Engineer: The target is ABC-three component system middle component 7, from Streptococcaceae. Its site is a largely helical surface, and the binder is a nanobody.

Target sequence: MKLPSKLISYNESIFPKALSIIELINNGTNKVIEVYIKSNMESTDFIDALCFLFAINKIQLNEDGVLKNVN

Starting nanobody: QVQLVESGGGLVQAGGSLRLSCAASGYTSSITAMGWFRQAPGKEREGVAAMSVSTGITLYADSVKGRFTISRDKGKNTVYLQMDSLKPEDTATYYCAAWELTSGGGFISHWGQGTQVTVSS

Predicted starting complex, target first:
Amino acid sequence: MKLPSKLISYNESIFPKALSIIELINNGTNKVIEVYIKSNMESTDFIDALCFLFAINKIQLNEDGVLKNVN
Amino acid sequence: QVQLVESGGGLVQAGGSLRLSCAASGYTSSITAMGWFRQAPGKEREGVAAMSVSTGITLYADSVKGRFTISRDKGKNTVYLQMDSLKPEDTATYYCAAWELTSGGGFISHWGQGTQVTVSS
């Protein structure tokens, strides 16, 4: 799935939430379900941060539910 | 109390460059990230770039990738935004932000007063 490339406006804490997801992936937690659980985010916040990372082409998701930091 | 002071804004022709600076005072070890937002008149504030304090990992809005670079002066708690290949669409008030992790797992946002960037065509 390819998200829009336009700048997406989110709440004021979108950046630290998105960064925490990337840090989990870089530390070896890359199943999307496990990232969600370890993030301790509300589900809506997690989805917003994840969508932001897709929109800026920072992550990809494969068929096995594995997230990959691509930049 | 964390205080953020931006500088470096101004008027520049399209295709030009500016470098914004954000100096943080009252900085604590609980600050986990710093970054930049912008707001044009009549529009919502939008994220531009951010950097993790501990890891240096960066994020950019898609509209500024390849043109803007966030960086940090290690030890002085100053974050910079190098803005190259500026476009009229980049005209906005630019705000420095810093995020403090709370014991409850949320974030406290600290904001500067903003600096105006105007890009003429």
């Amino acid at each position: 799935m390819k998200l829009p490339s336009k700048l997406i406006s989110y709440n004021e804490s979108i950046f630290p939430k998105a960064l925490s997801i990337i840090e989990l992936i870089n530390n070896g937690t890359n199943k999307v379900i496990e990232v969600y659980i370890k993030s301790n985010m509300e589900s809506t916040d997690f989805i917003d941060a994840l969508c932001f990372l897709f929109a800026i082409n920072k992550i990809q998701l494969n068929e096995d539910g594995v997230l990959k930091n691509v930049n | 109390q964390v205080q953020l002071v931006e500088s470096g804004g101004g008027l520049v022709q399209a295709g030009g460059s500016l470098r914004l600076s954000c100096a943080a005072s009252g900085y604590t070890s609980s600050i986990t990230a710093m970054g930049w937002f912008r707001q044009a008149p009549g529009k919502e504030r939008e994220g531009v770039a951010a950097m993790s304090v501990s890891t240096g990992i960066t994020l950019y809005a898609d509209s500024v990738k390849g043109r803007f670079t966030i960086s940090r002066d290690k030890g002085k708690n100053t974050v910079y935004l190098q803005m190259d290949s500026l476009k009229p669409e980049d005209t906005a008030t630019y705000y420095c932000a810093a995020w403090e992790l709370t014991s409850g797992g949320g974030f406290i946002s600290h904001w500067g007063q903003g600096t105006q960037v105007t890009v003429s065509s």

Analyst: Every structure and binding change here is a computational prediction, not an observation. Numbering runs sequentially along each chain. At the start, the binder's CDR2 residues A50, I57 and L59 cover a hydrophobic patch formed by target F15, A18, L19 and I22. In its CDR3, W99 and F107 rest against target P16.

Engineer: Is binding preserved, improved or reduced following the binder swap F107M?

Analyst: Reduced, in the prediction. The phenylalanine lies against target P16 and K17, and with methionine no reliable binding pose emerges. A flexible chain may replace that flat ring poorly.

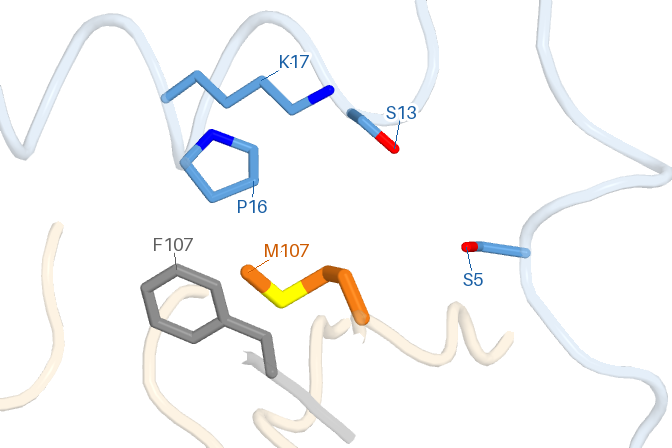
F107M near target P16 and K17, with the old side chain gray, the new one orange and target residues blue. Dashes in these pictures mark polar contacts in a single prediction; the text goes by what most predictions agree on, which may be fewer bonds.

Engineer: Does M51W/T55R/W99V hurt binding?

Analyst: Yes, predicted binding suffers badly. Binder M51 only grazes target L19, but T55 hydrogen-bonds to target E23, and W99 covers target F15 and P16 while bonding to the E12 backbone. Valine cannot make that bond, though the variant's placement is uncertain and no swap can be blamed alone.

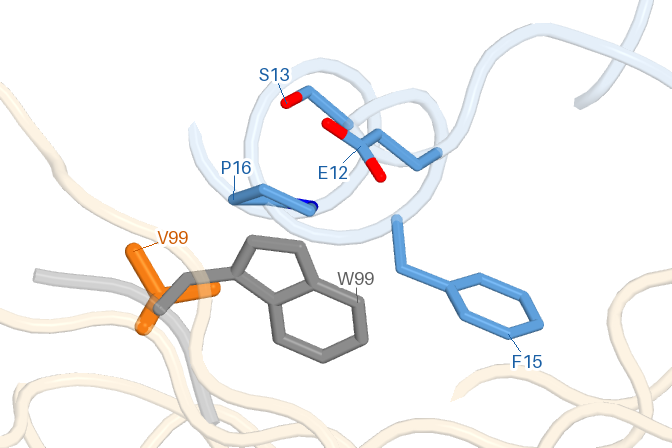
W99V overlaid on the earlier pose, near target E12, F15 and P16.

Engineer: Tell me if A50L compromises binding.

Analyst: Yes, severely, by the prediction. The alanine's methyl group sits against target F15, and the leucine variant finds no convincing fit. There is probably too little room for a larger side chain.

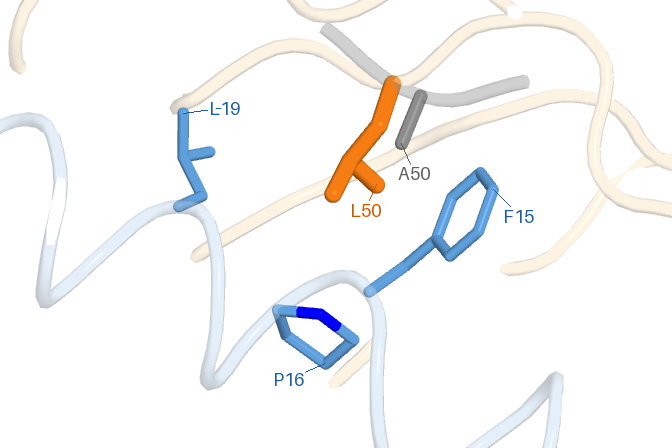
A50L beside target F15, P16 and L19.

Engineer: Categorise I57K: affinity-enhancing, affinity-reducing or affinity-neutral.

Analyst: Strongly affinity-reducing, as modelled. Isoleucine nestles against target L19 and I22. Lysine leaves the complex ill-defined, perhaps because it brings a charge onto those nonpolar side chains.

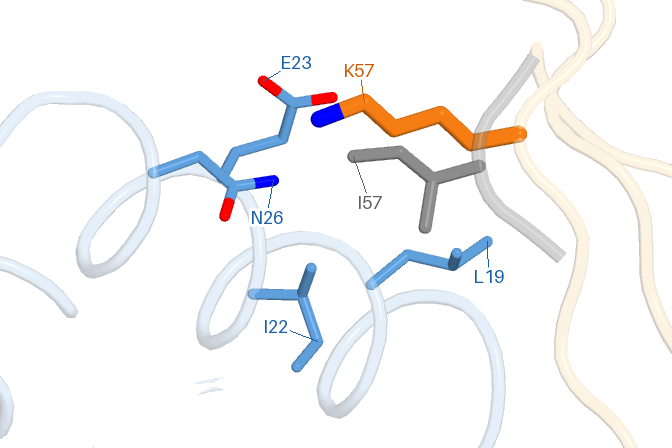
I57K with target L19, I22, E23 and N26.

Engineer: Does L59E make this a weaker binder?

Analyst: Yes, it is predicted to be far weaker, with no dependable pose. Binder L59 sits among target F15, A18, L19 and K58. Burying a carboxylate there likely costs more than the nearby lysine could repay.

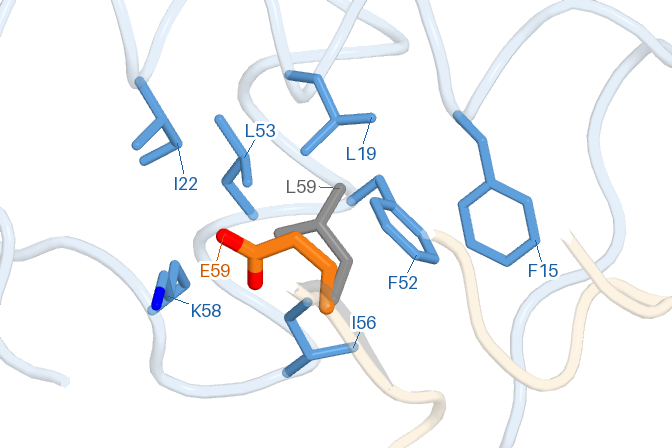
L59E overlaid on the earlier pose, near target F15, L19 and K58.

Engineer: Is binding preserved, improved or reduced with L59T/F107L?

Analyst: Greatly reduced, as computed. Threonine offers the hydrophobic patch a shorter, more polar side chain, and leucine removes the ring beside target P16 and K17. Either could matter, and the new contacts are too uncertain to say.

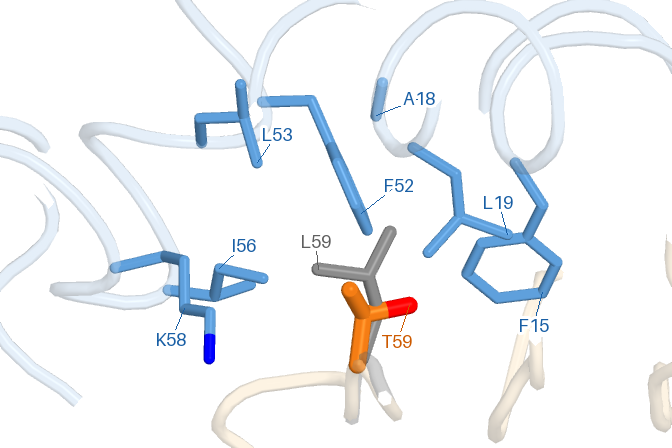
L59T overlaid on the earlier pose, near target F15, A18 and L19.

Engineer: Does A50N/T55K/S109F hurt binding?

Analyst: Yes, the predicted loss is large, and the arrangement is unclear. The swaps put a polar amide by target F15, replace the hydroxyl bonding to target E23, and add bulk in CDR3 by target E12. Lysine might seem to suit a glutamate, but this trial cannot separate its effect.

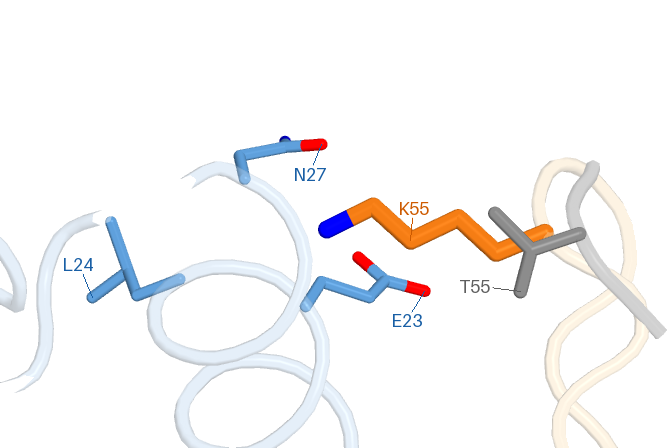
T55K overlaid on the earlier pose, near target E23, L24 and N27.

Engineer: Tell me if L59P compromises binding.

Analyst: Yes, modelled binding is heavily compromised, and no credible pose remains. Proline lacks leucine's reach toward target F15 and L19, and it may also distort the binder's strand.

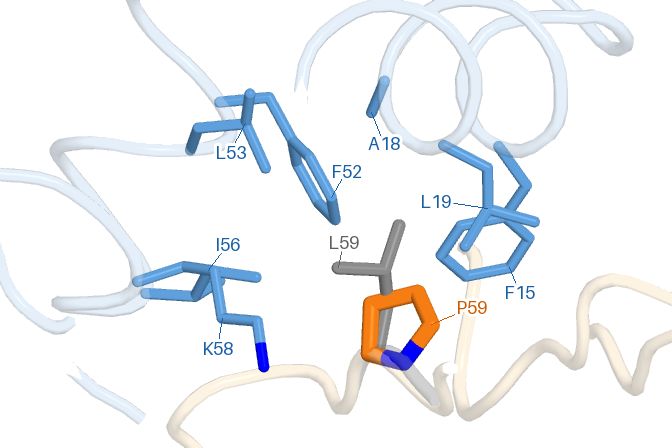
L59P overlaid on the earlier pose, near target F15, A18 and L19.

Engineer: How would you categorise S54R/I57L/L59Y for affinity?

Analyst: Sharply affinity-reducing, in the prediction. Binder S54 only brushes target E23, whereas I57 and L59 fit against the hydrophobic patch. Leucine and tyrosine keep much nonpolar surface, so shape may matter too, but the pose is unresolved and the arginine could contribute.

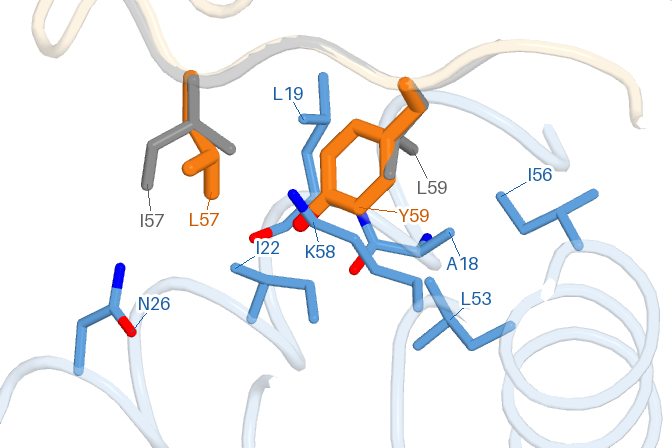
L59Y and I57L overlaid on the earlier pose, near target A18, L19 and I22.

Engineer: Does F107W/S109T make it a weaker binder?

Analyst: No, a stronger one is predicted, and it becomes the current lead. Tryptophan keeps the contact with target P16 and K17, possibly helped by its broader ring. Binder S109 leans on target E12, while T109 just skims E12 and S13, and binder E44 loses its hydrogen bond to target S9. These contacts don't clearly explain the gain.

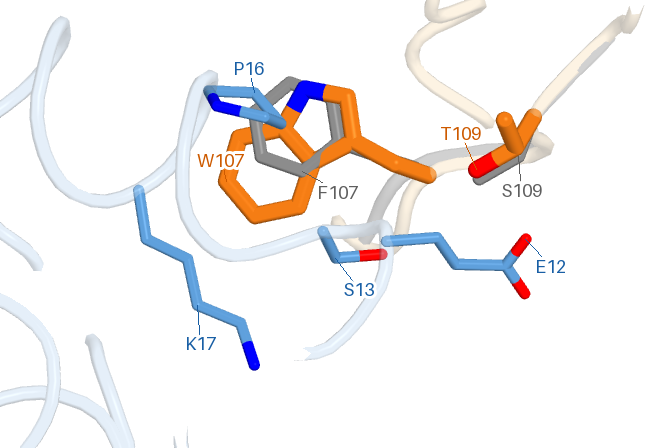
F107W and S109T with target E12, S13, P16 and K17.

Engineer: On that lead, is binding preserved, improved or reduced following S52T/W99F/W107L?

Analyst: Much reduced, by the prediction, with no trustworthy placement. Binder S52 hydrogen-bonds to target E23, and an extra methyl could disturb that. Phenylalanine lacks the ring NH that binder W99 can offer the target E12 backbone, and leucine removes the aromatic face against target P16 and K17.

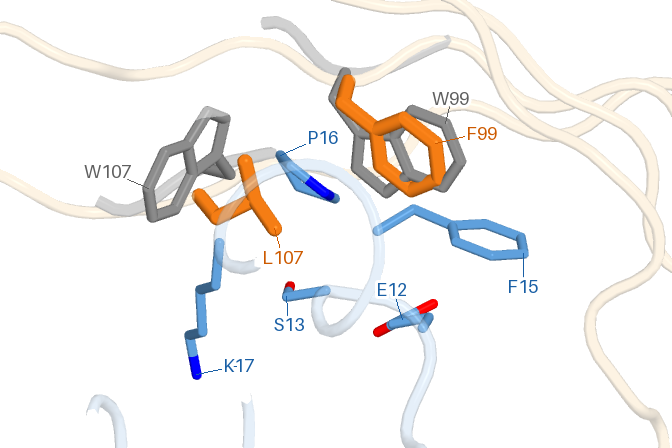
W99F and W107L overlaid on the earlier pose, near target E12, F15, P16 and K17.

Engineer: Does A33S/W99E hurt binding?

Analyst: Yes, computed binding falls steeply and the pose becomes doubtful. Binder A33, in CDR1, hardly reaches target L19. Trading the tryptophan over target F15 and P16 for an acid near target E12 seems the likelier cause, though it isn't isolated.

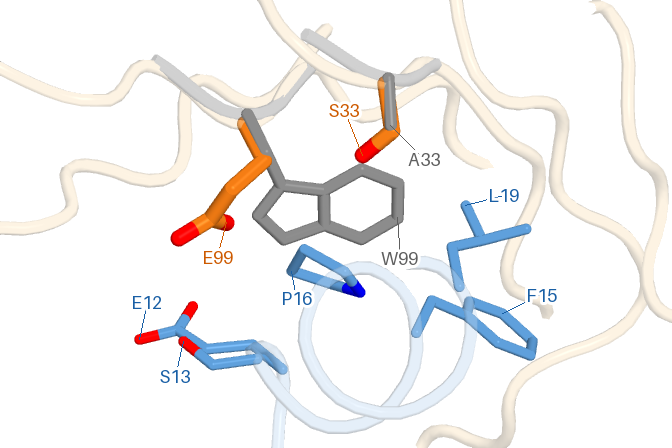
W99E and A33S overlaid on the earlier pose, near target E12, F15, P16 and L19.

Engineer: Tell me if I57M/L59Y compromises binding.

Analyst: Yes, a major loss is predicted. In the current lead, binder I57 touches target L19, I22 and E23, and L59 still covers the patch. The variant has no clear fit. Both trials containing L59Y fare badly, which suggests crowding, but both also alter binder position 57.

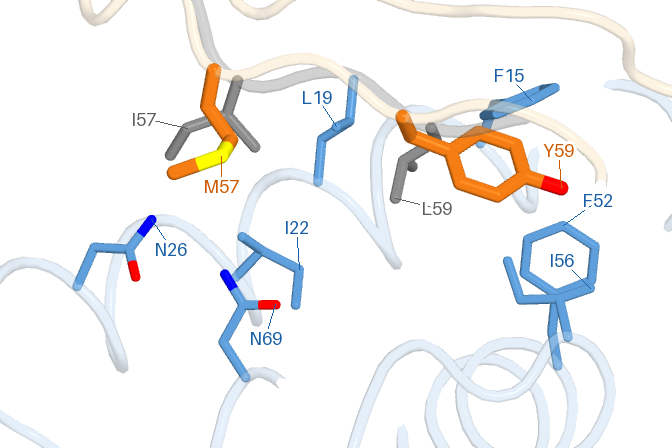
L59Y and I57M with target F15, L19, I22 and F52.

Engineer: Categorise I57N/E100P/W107F: enhancing, reducing or neutral?

Analyst: Strongly affinity-enhancing, as modelled, and it becomes the current lead. Asparagine keeps the isoleucine's contact with target I22 and adds hydrogen bonds to target E23 and N26. The binder shifts, and its L101 now lies against target L19, S20 and E23. Binder W99 gives up target F15 and the E12 backbone bond, and the restored F107 has no stable contact.

Binder position 100 makes no lasting contact before or after, though proline may stiffen CDR3 in a helpful shape. The credit belongs to the swaps together.

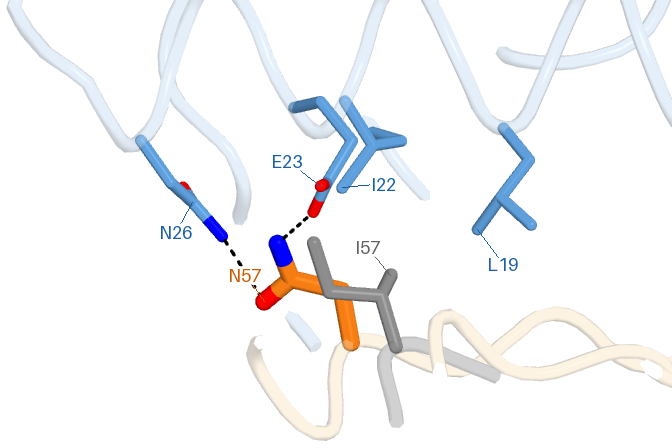
I57N with target L19, I22, E23 and N26.

Engineer: Does G104D make that lead a weaker binder?

Analyst: No, it is expected to bind more strongly, and the swap is carried forward. Glycine and aspartate both make a backbone-to-backbone hydrogen bond with target S39. Elsewhere, binder S103 gains a bond to the target S39 backbone, and framework R45 meets target E12. The carboxylate has no evident partner, so the benefit may come from restraining the loop.

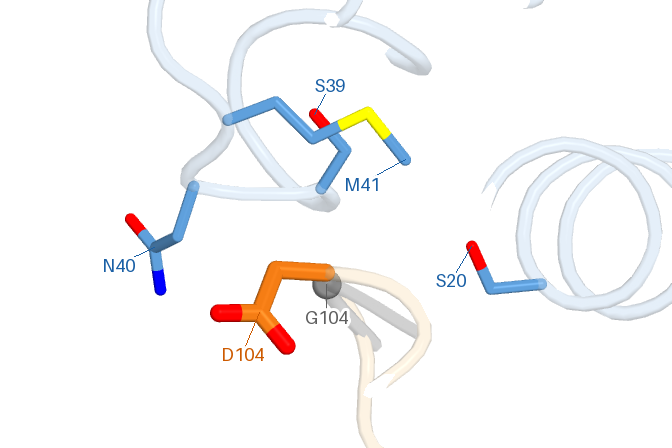
G104D with target S20, S39, N40 and M41.

Engineer: Is binding preserved, improved or reduced following N57D/S103D?

Analyst: Greatly reduced, in the prediction. Binder D57 keeps target I22 and the bond to N26, but loses the bond to E23. Binder D103 loses the serine's bonds to target S20, K38 and S39. The pose moves, and despite some new packing elsewhere, binder S52 and T55 also stop bonding to target E23. Repulsion between the new D57 and that glutamate is one plausible cause.

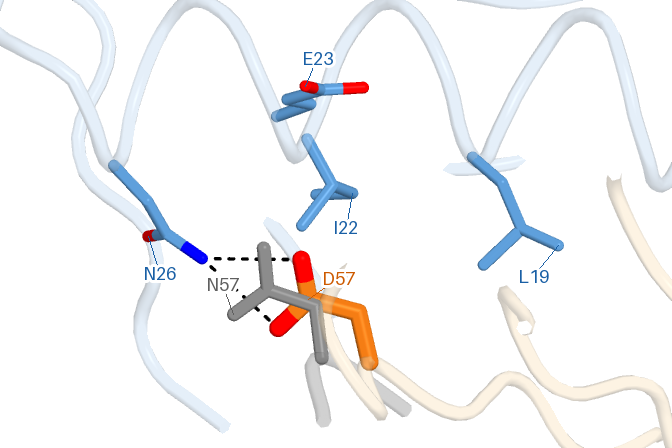
N57D with target L19, I22, E23 and N26.

Engineer: Does N57Q/G106T/I108L hurt binding?

Analyst: Yes, predicted binding is far worse. Glutamine still bonds to target N26 but not E23, perhaps because it is too long. Binder I108 rests on target P16 and G106 grazes it, while neither replacement holds a contact. In the shifted pose, binder W99 regains its earlier contacts, but R45 loses its salt bridge to target E12 and T58 its backbone bond to target K58.

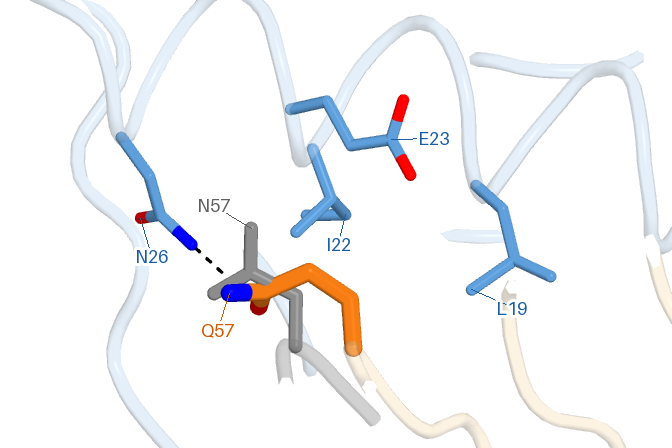
N57Q with target L19, I22, E23 and N26.

Engineer: Which design is best overall?

Analyst: The one carrying I57N/E100P/G104D/S109T. It is predicted to bind far better than the start, with a confidently modelled interface.

Final sequence: QVQLVESGGGLVQAGGSLRLSCAASGYTSSITAMGWFRQAPGKEREGVAAMSVSTGNTLYADSVKGRFTISRDKGKNTVYLQMDSLKPEDTATYYCAAWPLTSDGGFITHWGQGTQVTVSS

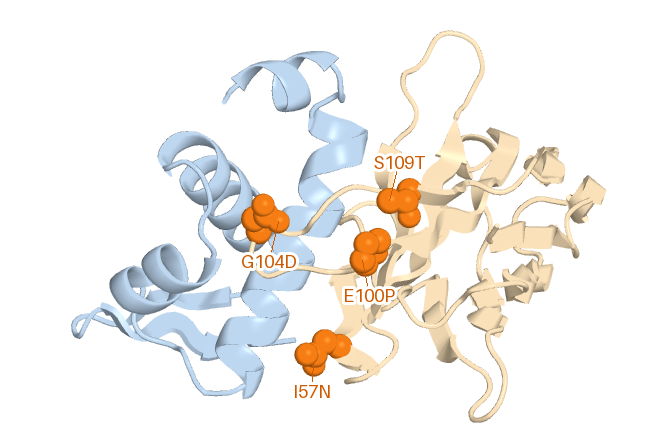
The final complex, with the target pale blue, the binder pale orange and side chains that differ from the start as orange spheres.

Engineer: What does this target want from a binder?

Analyst: The predictions favor a closely fitted hydrophobic centre: a small binder A50 against target F15, L59 in the patch around target A18 and L19, W99 and I108 on target P16, and L101 across target L19 and S20.

Around it they favor short, neutral hydrogen-bonding side chains. Binder S52, T55 and N57 engage target E23, with N57 also reaching target N26. Binder S103 and the backbones of D104 and G105 hold the region of target S20 and S39. Further along, binder R45 supplies a positive charge for target E12.

They disfavor extra bulk at binder position 50, glutamate or proline at 59 and lysine at 57. An aromatic at 107 appears useful in the starting pose. Replacing W99, or putting aspartate or glutamine at 57, also looks risky, though that evidence comes only from combined swaps.